The target is a flavin reductase family protein from Bacillales.

Target sequence: MNTITVKPKILYYGTPVVLLNTWNEDGTTNISPISSSWALGYTVVLGVGVGGKALENMQRHRECVLNLPDPTLWEQVERLAPYTGKDPVPDYKKSIGFSYQKDKFEMGEFTSIASTTVKPTRILECPLQLEAVVKDIRIPDYSPDFAIVETEVIHVHAHERILKDDQHIDPAKWSPILYNFRHYFGLGQPLGKTFRA

Starting minibinder sequence: SSDADNAGLTPAEILQNFKDRLARIKSSHKDNTALFKKNIKEAAKKGKKKLLKLLQKHFKEAGKAFKEDIAQEKAKFKRSIAAA

Here is the predicted structure of the unmutated complex.
Amino acid sequence: MNTITVKPKILYYGTPVVLLNTWNEDGTTNISPISSSWALGYTVVLGVGVGGKALENMQRHRECVLNLPDPTLWEQVERLAPYTGKDPVPDYKKSIGFSYQKDKFEMGEFTSIASTTVKPTRILECPLQLEAVVKDIRIPDYSPDFAIVETEVIHVHAHERILKDDQHIDPAKWSPILYNFRHYFGLGQPLGKTFRA
Amino acid sequence: SSDADNAGLTPAEILQNFKDRLARIKSSHKDNTALFKKNIKEAAKKGKKKLLKLLQKHFKEAGKAFKEDIAQEKAKFKRSIAAA
């Protein structure tokens, strides 16, 4: 097996797509697609772009909803990709083709549904919807282009079809969208389960 | 929420955290209740029976979540004050 040194332009190596809902000043909800998150327990850590609407909203109001689309929603997710809720559009986003759109629910054909404990609304069509509070926001000195956002999930909503019971998601029925080097994938064939399963 | 939020804090700071968290929970509950009622009314008016039933279920769940969140914060406050 031979290896070579390479310089890929991006390193999204199969990371989950999250539709990040945040609260606008006028009481409406913004949707921002991100593919830079991981979970440990009920902590979910996000990478979000500096200068975007999601970060602006979370700096002002420390609540969000993490909506997890399944692969059937991938085209609706992609409809959001060239749009920002930030007006005026930041120069760095304008240079790569972003346009302003305030109503992301209409653009993505998503249904807004009230949350139980936070102000941003949920996306009904997403099989998993995580109401969360923002615990910390840090912009690293070494990379000012993104913020590291730590959230605590305080309520979990799941479509009944993906449940084994009220404490267990059925891994045979739930699939995230994976963002794999700017391409959308579902889960492949099951491989097995860990000893703790 | 975690008791770690109060680690190393004075009793006055713990009390202020408790008041702030309760205010957030109550404010969000008030806004979310109003939004649920509006959405339920609209779904009923448009004859969207499946959506209406779903919204009514979620509204009931929101009321339960509010009570549980208040109780959890009160218990966290008591533990944190006792440990300080």

All structures and binding effects described here are computational predictions, and none is an experimental measurement.

## Candidate 1: Asp31Asn

With Asp31Asn, predicted affinity falls sharply relative to the starting design, which remains the current lead. Asp31, in the binder's first helix, forms a salt bridge with target Lys119. Asparagine has a similar size but no charge, and the variant cannot be placed reliably on the target, which suggests that the charge matters.

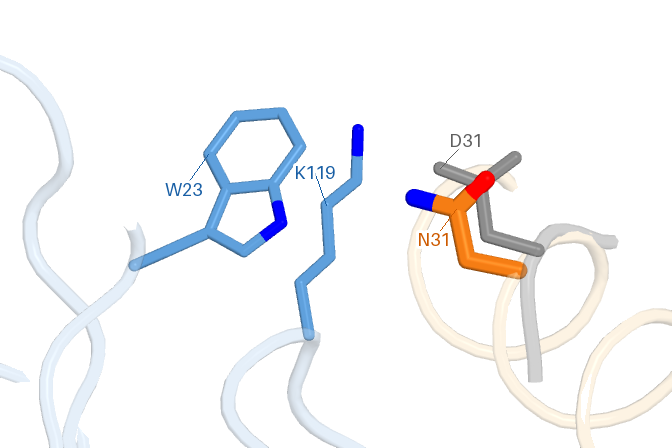
Asp31Asn is overlaid on the lead's pose, with the old side chain in gray, the new one in orange, and target Trp23 and Lys119 in blue. Dashes in these pictures mark polar contacts in a single prediction; the text follows the consensus of the predictions, so the two can differ.

## Candidate 2: Leu35Tyr

The Leu35Tyr variant is expected to be a much weaker binder than the current lead. Binder Leu35, in helix 1, rests against Ala114 in a target loop. No dependable binding arrangement emerges with tyrosine, whose larger ring and polar hydroxyl may fit poorly against this small nonpolar residue.

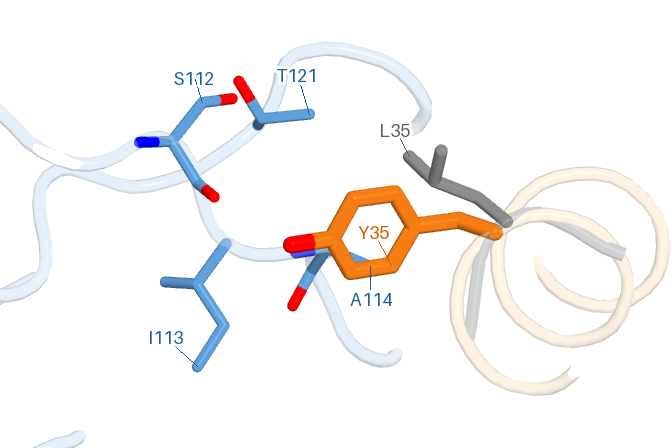
Leu35Tyr is overlaid on the lead's pose beside target Ser112, Ile113, Ala114 and Thr121.

## Candidate 3: Arg21Phe and Lys57Phe

When Arg21Phe and Lys57Phe are combined, predicted binding is reduced. In the lead, Arg21 of helix 1 lies near the like charge of target Lys135, while Lys57 of helix 2 forms a salt bridge with target Glu160. Phenylalanine removes both a possible repulsion and an attraction, but the variant's placement is uncertain and the two effects cannot be separated.

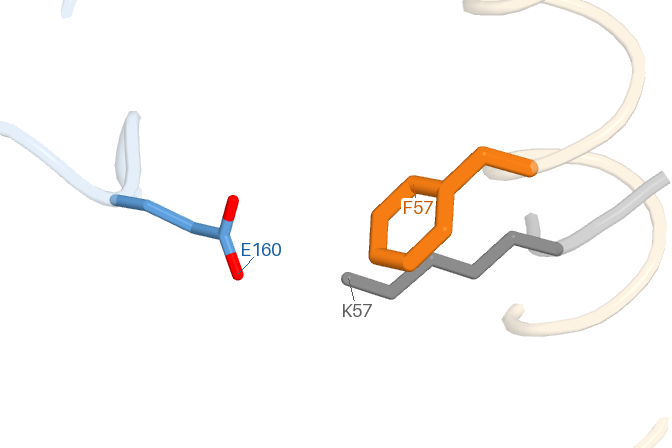
Lys57Phe is shown with target Glu160.

## Candidate 4: Asp5Glu and Phe36Val

The modelled interface deteriorates severely with Asp5Glu and Phe36Val. Asp5, in a binder loop, pairs with target Lys135 and lies near the like-charged Glu152; Phe36, in helix 1, contacts target Ala114. Glutamate keeps the charge with a longer reach, whereas valine gives up much nonpolar surface. The resulting complex is too uncertain to show new contacts, and either change could be responsible.

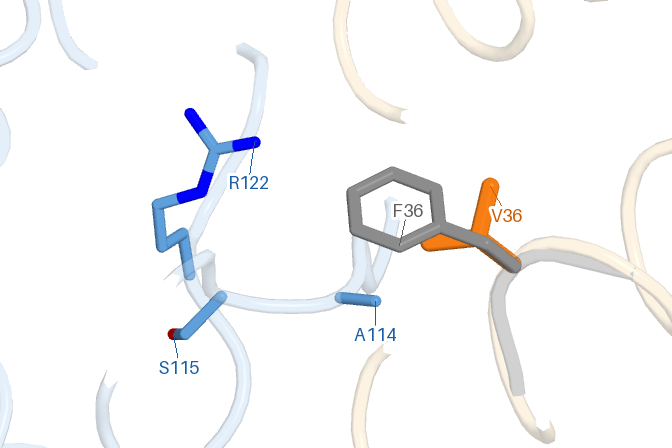
Phe36Val is superimposed on the lead's pose near target Ala114, Ser115 and Arg122.

## Candidate 5: Phe36Trp

Carrying Phe36Trp alone, the design is predicted to bind more weakly. Tryptophan preserves the aromatic character of the binder residue facing target Ala114, yet gives no reliable binding geometry. An aromatic ring therefore seems insufficient by itself, and the larger indole may be hard to accommodate beside the target loop.

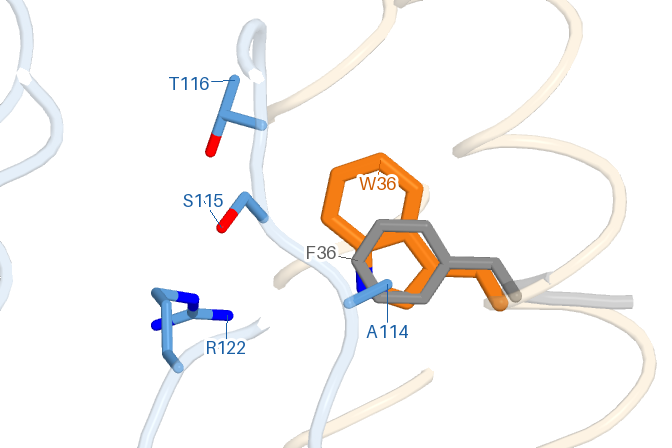
Phe36Trp appears with target Ala114, Ser115, Thr116 and Arg122.

## Candidate 6: His58Trp

Predicted affinity falls with His58Trp. In binder helix 2, His58 lies against target Ile113 and hydrogen-bonds to target Arg122. Tryptophan is bulkier and lacks the ring nitrogen that lets histidine accept a hydrogen bond. Either difference could matter, although the variant's own contacts cannot be assigned with confidence.

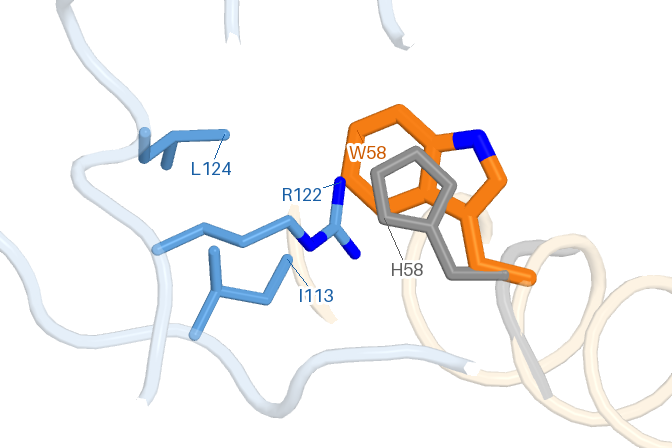
His58Trp is overlaid on the lead's pose among target Ile113, Arg122 and Leu124.

## Candidate 7: Phe36Leu and Asp69Arg

Together, Phe36Leu and Asp69Arg greatly reduce predicted binding. The first replaces the binder's flat ring at target Ala114 with a branched side chain. The second puts a long, positive residue in helix 2, where Asp69 hydrogen-bonds to target His155. No trustworthy complex results, and the loss cannot be attributed to either change alone.

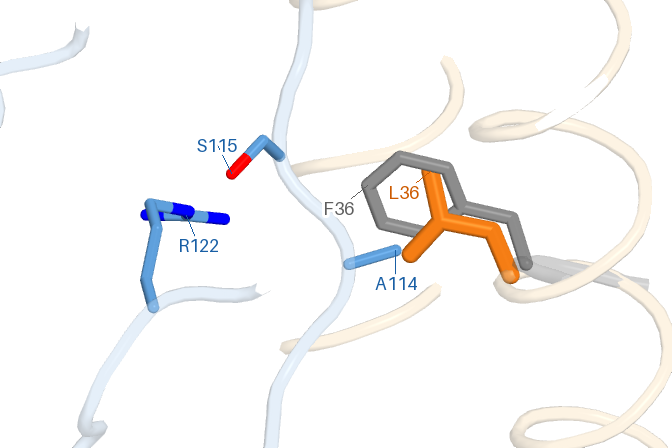
Phe36Leu is superimposed on the lead's pose with target Ala114, Ser115 and Arg122.

## Candidate 8: Ser27Asp and His58Asp

With Ser27Asp and His58Asp, predicted binding is improved, and this candidate becomes the current lead. In helix 1, the hydrogen bond from Ser27 to target Lys119 gives way to a salt bridge and close packing by Asp27. In helix 2, Asp58 forms a salt bridge with target Arg122, replacing histidine's hydrogen bond and giving up its contact with target Ile113. Both acids complement positive target side chains, a plausible source of the gain, although neither is tested alone.

Elsewhere, binder Phe36 extends its contact to target Ser115 and Thr116, and binder Asn32 trades a hydrogen bond to the backbone of target Val118 for one to that of Thr116. Binder Leu54 and Lys57 lose their respective contacts with target Leu124 and Glu160.

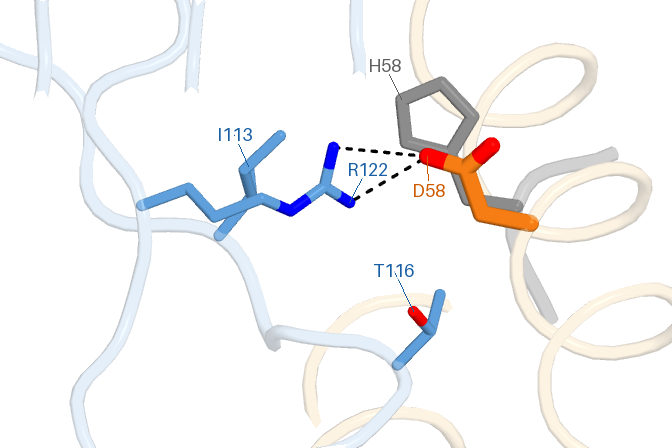
His58Asp is shown with target Ile113, Thr116 and Arg122.

## Candidate 9: Phe36Arg and Leu55Lys

Adding Phe36Arg and Leu55Lys to the new lead lowers predicted affinity. Binder Arg36 still touches target Ala114, but a hydrogen bond to the Ser115 backbone replaces the ring's packing against Ser115 and Thr116. In helix 2, Lys55 bonds to the backbone of target Ser112, whereas leucine lay against Ile113.

Contacts shift elsewhere too: binder Leu54 regains target Leu124, while binder Ser28 leaves target Glu63 and Val118 for the Thr117 backbone. The added hydrogen bonds apparently do not make up for the lost packing.

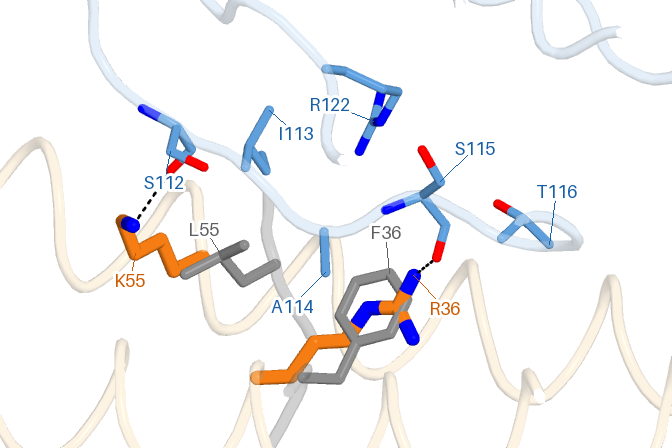
Phe36Arg and Leu55Lys appear beside target Ser112 through Thr116 and Arg122.

## Candidate 10: Phe36Val and Asp58Phe

The combination of Phe36Val and Asp58Phe is predicted to bind far more weakly. It removes the binder's ring from target Ala114, Ser115 and Thr116, along with the acid that pairs with target Arg122. Both losses plausibly contribute, but the variant has no well-defined position from which to judge them.

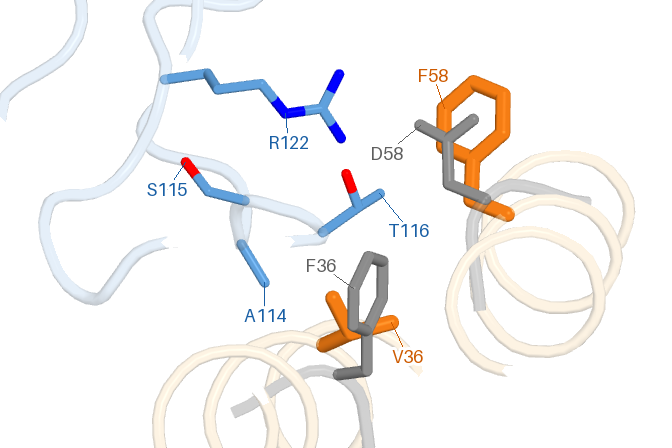
Phe36Val and Asp58Phe are overlaid on the lead's pose near target Ala114, Ser115, Thr116 and Arg122.

## Candidate 11: Leu51Ala

Leu51Ala causes a large drop in predicted affinity. In the current lead, Leu51 of helix 2 makes a hydrophobic contact with target Leu124. Alanine is probably too short to preserve it, although the modelled complex is too uncertain to confirm this explanation.

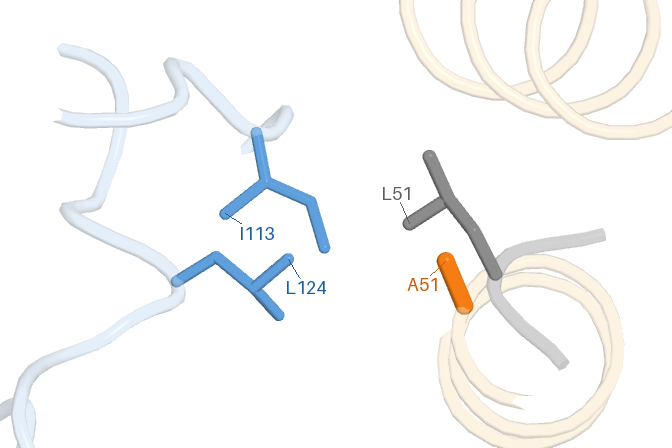
Leu51Ala is shown with target Ile113 and Leu124.

## Candidate 12: Asp5Leu

Predicted binding is strongly reduced by Asp5Leu. Leucine cannot maintain the salt bridge from this binder loop to target Lys135, and no reliable placement is found. The result suggests that this charge pair matters even though it lies outside the binder's helices.

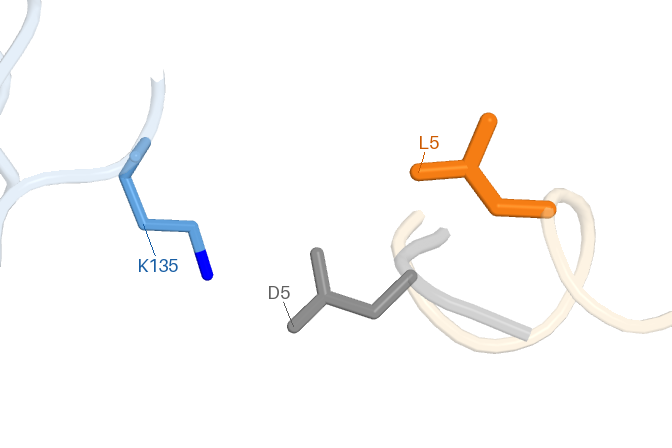
Asp5Leu is superimposed on the lead's pose next to target Lys135.

## Candidate 13: Arg24Ala

With Arg24Ala, the modelled interface deteriorates drastically. Arg24, in binder helix 1, lies against target Glu63 and Val133, forms a salt bridge with Glu63, and hydrogen-bonds to the Thr117 backbone. Alanine offers neither the reach nor the charged tip, which probably explains why the variant lacks a convincing binding mode.

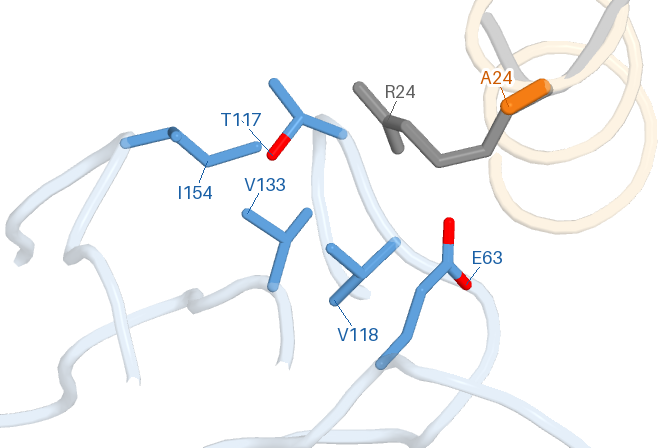
Arg24Ala is overlaid on the lead's pose among target Glu63, Thr117, Val118, Val133 and Ile154.

## Candidate 14: Arg24Gln

The Arg24Gln variant is expected to be a weaker binder than the current lead. Glutamine hydrogen-bonds to target Glu63 but loses arginine's salt bridge, packing and bond to the Thr117 backbone. Binder Ser28 and Asp31 also lose packing against target Val118 and Lys119, respectively, although binder Asn32 regains the Val118 backbone. The penalty is smaller than with alanine, suggesting that a long polar side chain fills part of arginine's role.

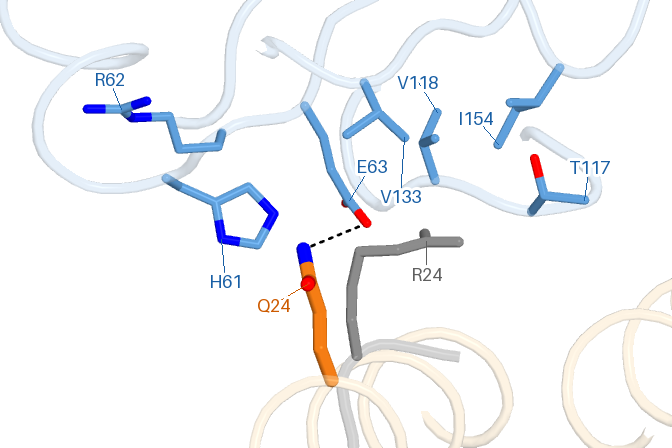
Arg24Gln is shown with target residues including Glu63, Thr117, Val118 and Val133.

## Candidate 15: Ala65Ile

Predicted affinity rises with Ala65Ile, which joins Ser27Asp and His58Asp in the current lead. Ala65, in binder helix 2, only grazes target Thr117, whereas isoleucine reaches His155 on a target strand. The larger nonpolar side chain probably fills unused space against the histidine ring, while the other contacts stay as they were.

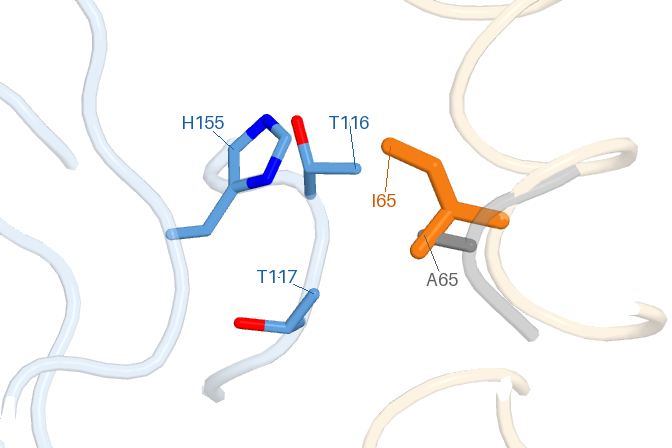
Ala65Ile appears with target Thr116, Thr117 and His155.

## Candidate 16: Phe36Ser

Phe36Ser is predicted to weaken binding greatly. Where the binder's phenylalanine spans target Ala114, Ser115 and Thr116, serine makes only a glancing contact with Ala114. Binder Arg24 also loses its packing against target Glu63 and Val133, and binder Ser28 its hydrogen bond to Glu63, although binder Asn32 gains one to the target Val118 backbone. The ring thus appears to help seat helix 1 as a whole.

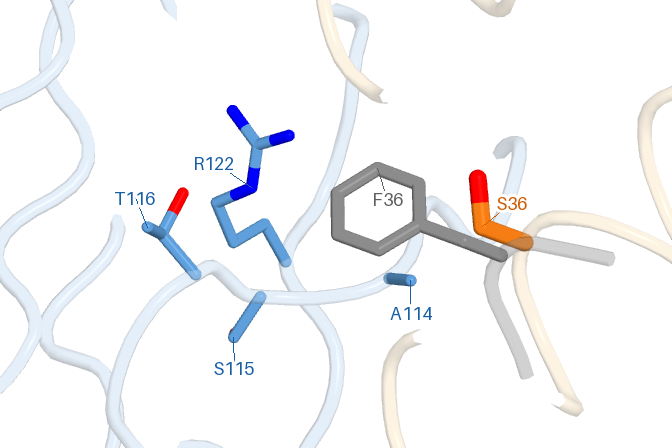
Phe36Ser is shown beside target Ala114, Ser115, Thr116 and Arg122.

## Candidate 17: Asn39Gln

With Asn39Gln, the design is predicted to bind more tightly, and the change is retained. Asn39, in binder helix 1, hydrogen-bonds to the backbone of target Ala114. Glutamine keeps that bond, adds another to the Ser112 backbone and rests against Ile113, while binder Asn32 regains its bond to the target Val118 backbone. The extra methylene group probably lets the same amide chemistry reach more of the loop.

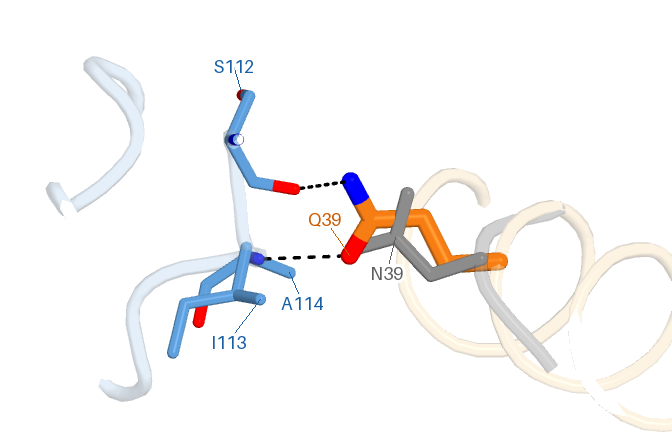
Asn39Gln is shown with target Ser112, Ile113 and Ala114.

## Final design and target preferences

Candidate 17 is the best design overall. It carries Ser27Asp, Asn39Gln, His58Asp and Ala65Ile, and is expected to be a much stronger binder than the starting design.

Final sequence: SSDADNAGLTPAEILQNFKDRLARIKDSHKDNTALFKKQIKEAAKKGKKKLLKLLQKDFKEAGKIFKEDIAQEKAKFKRSIAAA

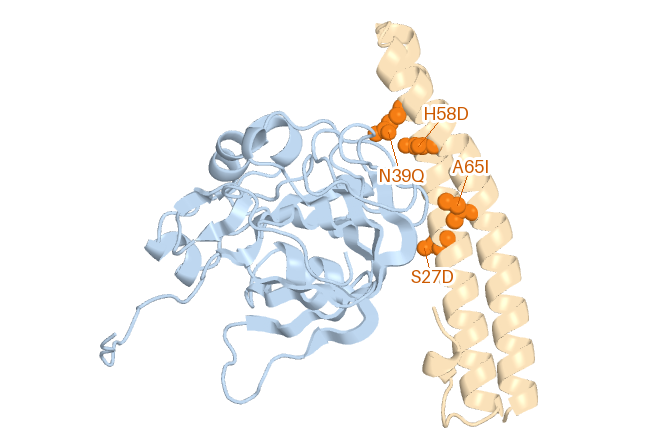
The final complex is shown with the target in pale blue, the binder in pale orange, and side chains that differ from the start as orange spheres.

The predictions favor a binder that follows the target loop from Ser112 to Val118 with both nonpolar packing and hydrogen bonds to the backbone. Binder Leu35, Phe36, Leu54, Leu55 and Ala62 supply packing, and the amides of Asn32 and Gln39 supply hydrogen bonds. Nearby, sizeable aliphatic side chains are preferred to alanine, namely leucine at binder position 51 and isoleucine at 65, the latter against target His155.

Around this surface, the predictions favor complementary charges: binder Arg24 at target Glu63, Asp5 at target Lys135, Asp27 and Asp31 at target Lys119, and Asp58 at target Arg122. The support for Asp27 and Asp58 comes only from their combination.

The same predictions argue against neutralizing binder positions 5, 24 or 31, shortening Leu51, or placing tyrosine at 35 or tryptophan at 58. At position 36 they favor keeping phenylalanine, since both larger tryptophan and smaller serine reduce predicted binding on their own, as does every tested pair of changes that replaces it.